Fitting a helical minibinder to a prevent-host-death protein

The prevent-host-death protein of Rothia nasimurium asks a binder to cover two kinds of surface at once: helices that mix nonpolar and polar side chains, and a long, acidic, proline-rich tail with exposed backbone. The binder here is a 76-residue miniprotein. All structures and binding outcomes described are computational predictions, and none comes from an assay.

Target sequence: MTRRDGENLVLMTEHEADERRNMFAIAAQIIAATTLEGGSLDERMATVFPWMLALDTGNRELYARELIDTARAAFATNQPKTLLVGVRSWFESATALAAGLDKVEPEWLAGPVAP

Starting binder: SKKEIIRKIKSFDIRMAENIKNFLKVRKIILKHINKAKSPQQRNLFENILKRLTKKFLKRLARAEKKHIKELKALQ

Here is the predicted structure of the unmutated complex.
Amino acid sequence: MTRRDGENLVLMTEHEADERRNMFAIAAQIIAATTLEGGSLDERMATVFPWMLALDTGNRELYARELIDTARAAFATNQPKTLLVGVRSWFESATALAAGLDKVEPEWLAGPVAP
Amino acid sequence: SKKEIIRKIKSFDIRMAENIKNFLKVRKIILKHINKAKSPQQRNLFENILKRLTKKFLKRLARAEKKHIKELKALQ
């Protein structure tokens, strides 16, 4: 569908447009974090992705490095969905850790129980 | 004291069955996260959680069995 002479209109769903905007926003935020001096990388990335605070310091550092590597790979291969999947995957992990999965202790019955 | 020994055996069996059931519920949840992991680092995170949990559970079970045998011997 063409809206003006000499130009083509690219139609995309609202869902597709949202995904593209989210990918660009994420890429811009990652670039900003990697190009700024001062503060540790995990601290800068937690400003961008506050849910990383649910991760302990070691996991924040691992995620920050993985996210940067994933962004570079997605950019080099023109595969932006890989970045979105990676962010979503680690967000799910952070949610589980915030709920206490790393500290869970199954219930233990130590004393006598009536039959 | 034969009646008491039988009661203690039944109680122990019921408790350990429930403890194993509770452990397996948690193990299942952790395994879901291992299976969904998108990176080796993410997978290793949950694998280490499961390893620590399993080791702790097996040690508890072994201690409980030892204590149970001692208690039964004391009743004979």

Substitutions are always in the binder, and each design is compared with the parent sequence, the best one so far.

The first design puts tyrosine in place of Arg7, which has no steady contact, and isoleucine in place of Leu45, which touches target Asn59. The predicted grip tightens, and both are carried forward. Tyr7 lies against target Pro115, while Ile45 adds target Trp90 and Leu97. Either gain in nonpolar packing could be responsible.

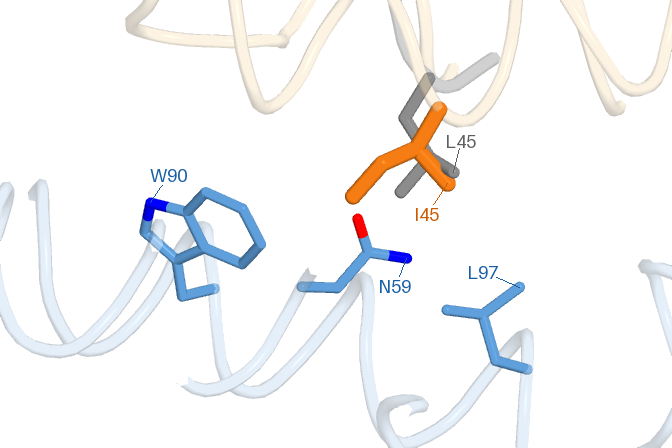
Isoleucine (orange) in place of Leu45 (gray), with target Asn59, Trp90 and Leu97 (blue). Dashes in these pictures mark polar contacts in a single prediction; the description keeps to bonds found in a majority of the models.

Next come tryptophan in place of Ser11 and tyrosine in place of Asn19, residues that hydrogen-bond to the target backbone at Val113 and Leu109, respectively. One would expect this variant to bind more weakly. Both rings rest on the tail, but those bonds disappear, suggesting that bulk does not compensate for them.

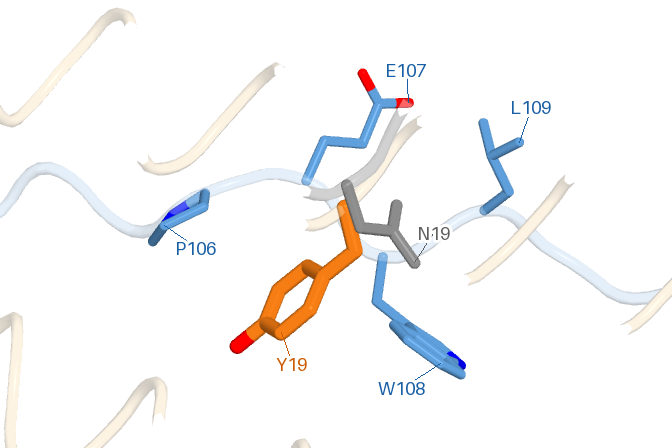
Tyrosine in place of Asn19, with target Pro106 through Leu109.

With leucine in place of Gln41, which touches target Leu62, the modelled interface is far better, and the substitution is kept. Leu41 reaches target Tyr63 and Trp90 as well as Leu62. This nonpolar patch probably suits a hydrocarbon better than an amide, which must give up its bonds to water when buried.

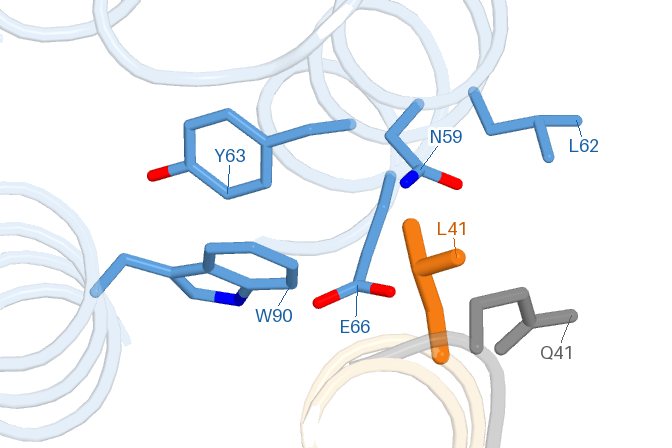
Leucine in place of Gln41, with target Leu62, Tyr63, Glu66 and Trp90.

The binder then takes arginine in place of Lys38, beside target Val85, and glutamate in place of Ala64, beside target Trp108. Its computed grip tightens, and both join the parent sequence. Arg38 adds target Ser89, while Glu64 stays on Trp108. Arginine's reach may help, but the two effects cannot be separated.

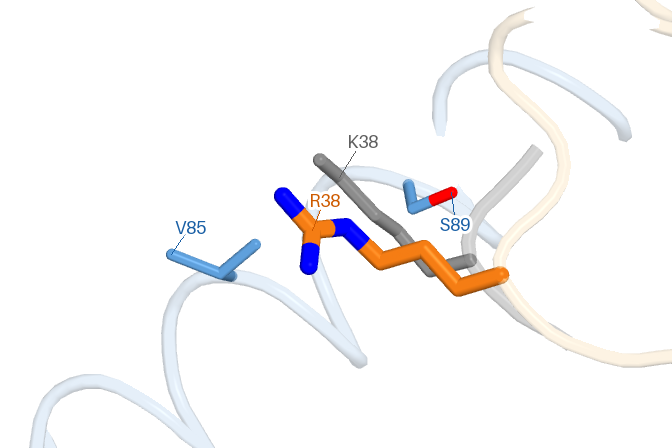
Arginine in place of Lys38, with target Val85 and Ser89.

Another design has glutamate in place of Arg38, which touches target Val85 and Ser89, and tyrosine in place of Phe46, which touches target Ser93 and Leu101. Weaker binding is expected. Glu38 loses Val85, and Tyr46 forms a hydrogen bond to Ser93. Added negative charge near an acidic target, or the cost of burying a hydroxyl, may outweigh that bond.

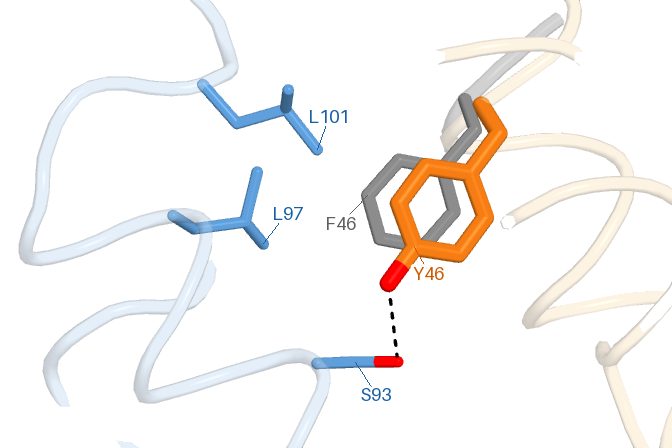
Tyrosine in place of Phe46, with target Ser93, Leu97 and Leu101.

Leucine in place of Ile14, which rests on target Val113 and Pro115, accompanies serine in place of Leu41, which now meets target Leu62, Tyr63 and Glu66. The predicted interface is far worse. Leu14 loses Val113, while Ser41 hydrogen-bonds to Glu66 but loses Tyr63. Reduced nonpolar cover at either site is a plausible cause.

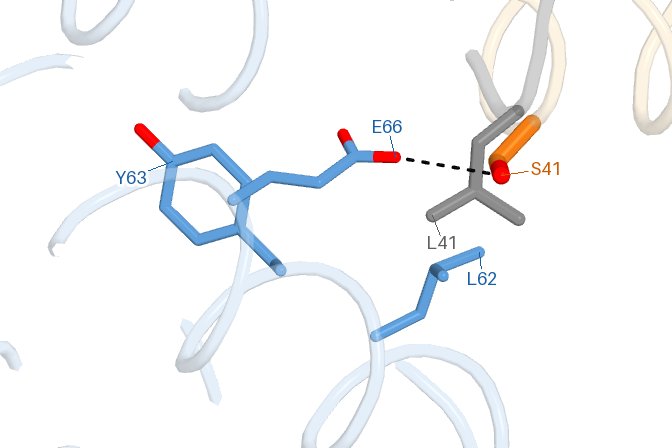
Serine in place of Leu41, with target Leu62, Tyr63 and Glu66.

Arginine in place of Tyr7 and glutamate in place of Lys10 alter two residues lying against target Pro115. The modelled grip loosens. Neither newcomer finds a steady partner, and binder Ile14 also leaves the proline, suggesting that enclosing the tail's tip is useful.

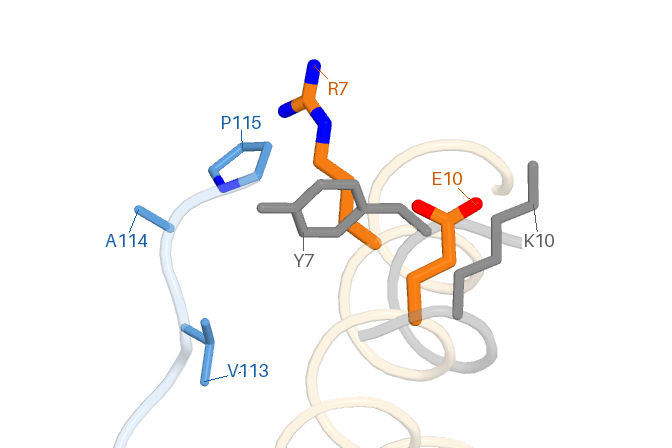
Arginine in place of Tyr7 and glutamate in place of Lys10, with target Val113, Ala114 and Pro115.

Now consider aspartate in place of Asn22, which hydrogen-bonds to the backbone of target Glu107. One would expect far weaker binding. Aspartate has nearly the same shape, but lacks the amide's hydrogen-bond donor and sets a negative charge near Glu107. An attraction has probably become a repulsion.

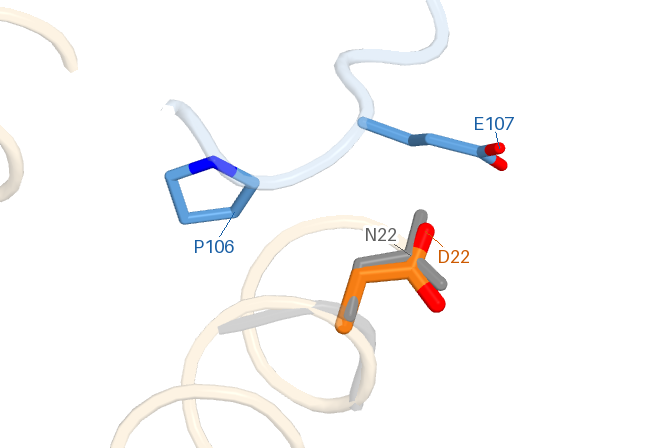
Aspartate in place of Asn22, with target Pro106 and Glu107.

Tyrosine in place of Met16 and phenylalanine in place of Arg60 change two neighbours of target Trp108. The computed interface is worse. Tyr16 has no steady contact, Phe60 moves to target Pro106 and Glu107, and the binder shifts, shedding contacts at the tail's tip. The new rings may not fit together around the tryptophan.

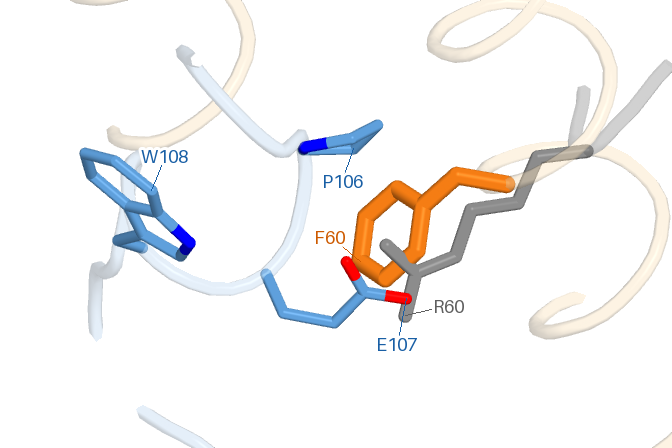
Phenylalanine in place of Arg60, with target Pro106, Glu107 and Trp108.

The next design pairs valine in place of Leu41, on target Leu62, Tyr63 and Glu66, with phenylalanine in place of Arg60, on target Trp108. The predicted grip loosens greatly. Val41 touches target Leu62 and Trp90 but misses Tyr63 and Glu66. Phe60 keeps Trp108, yet binder Met16 and Asn22 lose their tail contacts. Valine's shorter reach and a disturbed tail could both contribute.

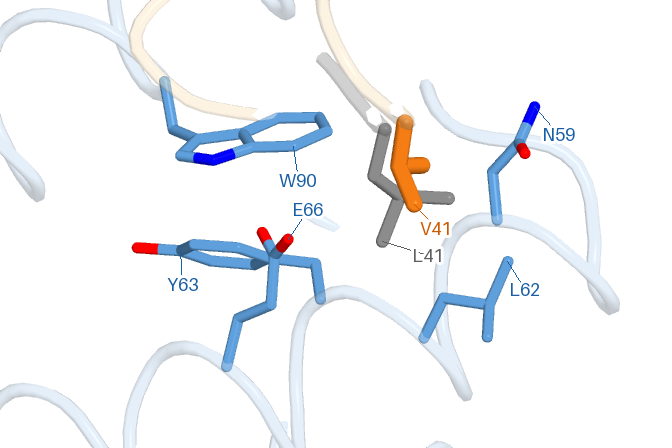
Valine in place of Leu41, with target Leu62, Tyr63, Glu66 and Trp90.

A variant with phenylalanine in place of Ile30, which touches target Leu101, is expected to bind more weakly. The ring adds target Val104, but binder Leu53 loses target Pro106. The extra bulk may displace packing nearby.

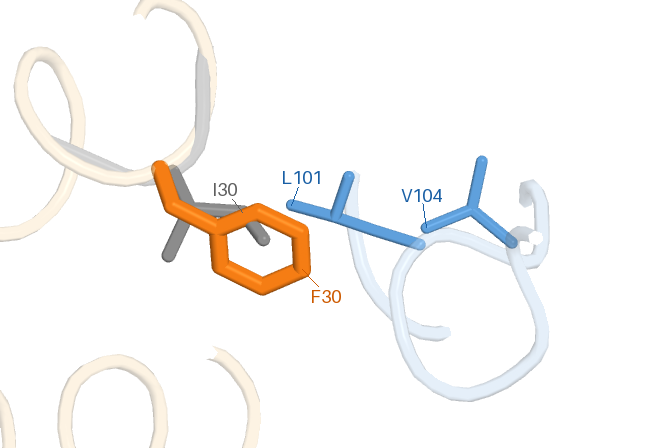
Phenylalanine in place of Ile30, with target Leu101 and Val104.

Tyrosine in place of Phe23, which grazes target Pro106, comes with methionine in place of Ile49, which meets target Asp102. The modelled interface is worse. Tyr23 remains peripheral, and Met49 gains target Leu101 as binder His33 loses it. These contacts do not clearly explain the decline.

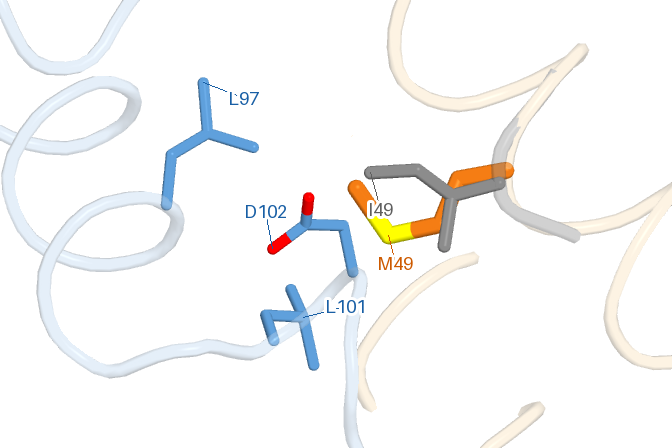
Methionine in place of Ile49, with target Leu97, Leu101 and Asp102.

The binder next receives leucine in place of Phe57, which lies against target Trp108. Its predicted grip stays about the same, and the parent sequence is retained. Leu57 only brushes the tryptophan, so a ring here seems dispensable, perhaps because other binder residues also cover Trp108.

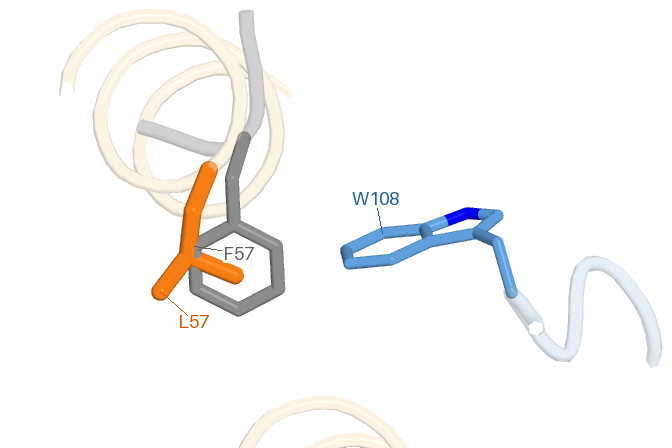
Leucine in place of Phe57, with target Trp108.

Aspartate in place of Arg15, which hydrogen-bonds to the target backbone from Leu109 to Gly111, is combined with methionine in place of Leu53, on target Pro106. One would expect weaker binding. Met53 keeps its partner, while Asp15 bonds only to Gly111. A short, acidic side chain probably serves this stretch poorly, though methionine may share the blame.

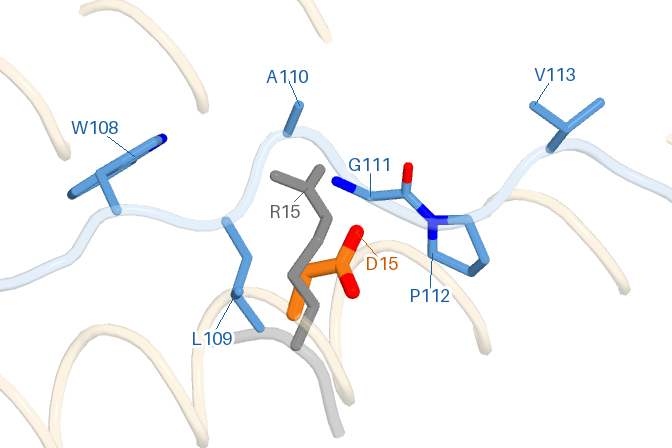
Aspartate in place of Arg15, with target Trp108 through Val113.

Methionine in place of Arg15 changes that same backbone-binding residue on its own. The computed interface is worse. Met15 rests against target Gly111 and Val113 without hydrogen bonds, which suggests that arginine's polar tip matters beyond its length.

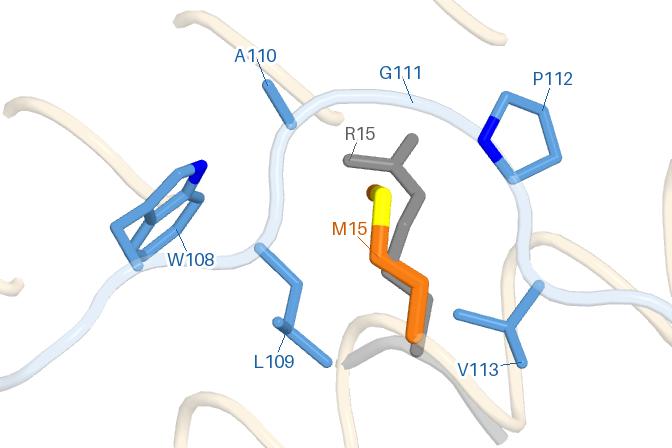
Methionine in place of Arg15, with target Trp108 through Val113.

With phenylalanine in place of Leu41, the neighbour of target Leu62, Tyr63 and Glu66, the predicted grip loosens sharply. The ring touches target Asn59, Leu62, Tyr63 and Trp90, but binder Ile45 loses target Leu97. Being nonpolar is apparently not enough here, and the larger ring may pry the surfaces apart.

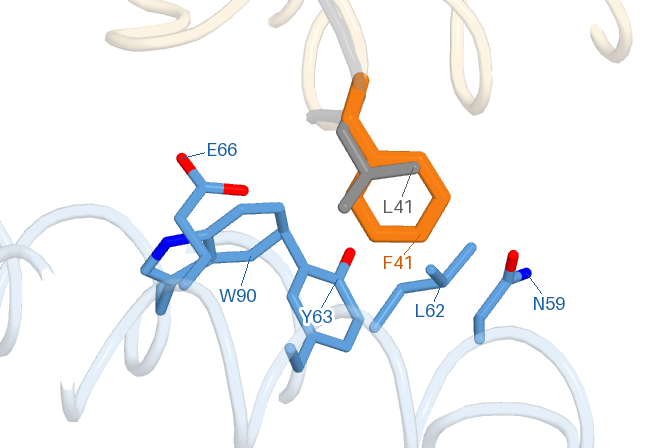
Phenylalanine in place of Leu41, with target Asn59, Leu62, Tyr63 and Trp90.

Glycine in place of Asn19, which contacts target Trp108 and bonds to the Leu109 backbone, accompanies phenylalanine in place of Ile45, which sits against target Tyr63, Trp90 and Leu97. Far weaker binding is expected. The binder cannot be placed reliably, so its new contacts are unknown. A lost hydrogen bond, a helix destabilized by glycine and crowding by the ring are all possible.

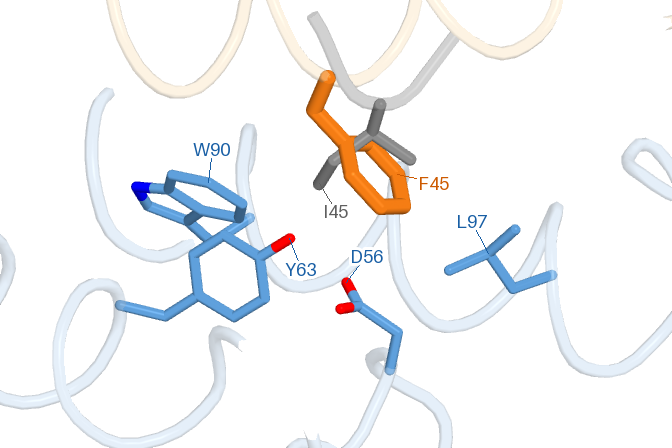
Phenylalanine in place of Ile45, with target Asp56, Tyr63, Trp90 and Leu97.

The best design overall carries Tyr7, Arg38, Leu41, Ile45 and Glu64. It is predicted to bind far better than the starting binder, with a confidently modelled interface.

Final binder: SKKEIIYKIKSFDIRMAENIKNFLKVRKIILKHINKARSPLQRNIFENILKRLTKKFLKRLAREEKKHIKELKALQ

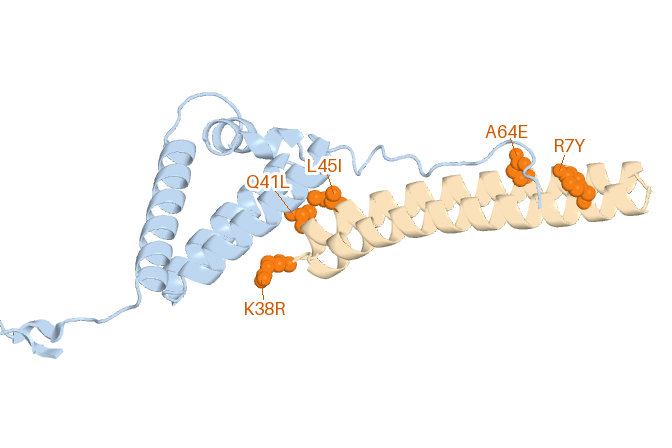
The final complex, with the target pale blue, the binder pale orange and the substituted side chains as orange spheres.

Against the target's helices, the predictions favor medium-sized aliphatic side chains. The clearest case is leucine at binder position 41, where glutamine and phenylalanine fare far worse, as do paired designs containing serine or valine. Binder Ile45, Phe46 and Ile30 extend the nonpolar surface, and Gln42, never varied, hydrogen-bonds to target Ser89 and Ser93.

Along the tail, the predictions favor side chains that hydrogen-bond to backbone: binder Arg15 and Asn22 and, on evidence from paired substitutions, Ser11 and Asn19. They also appear to favor keeping binder Tyr7, Lys10 and Ile14 around target Pro115, and binder Met16 and Arg60 beside target Trp108. They argue against placing negative charge near target Glu107, trading backbone hydrogen bonds for packing alone, and putting aromatic rings where leucine or isoleucine already fits.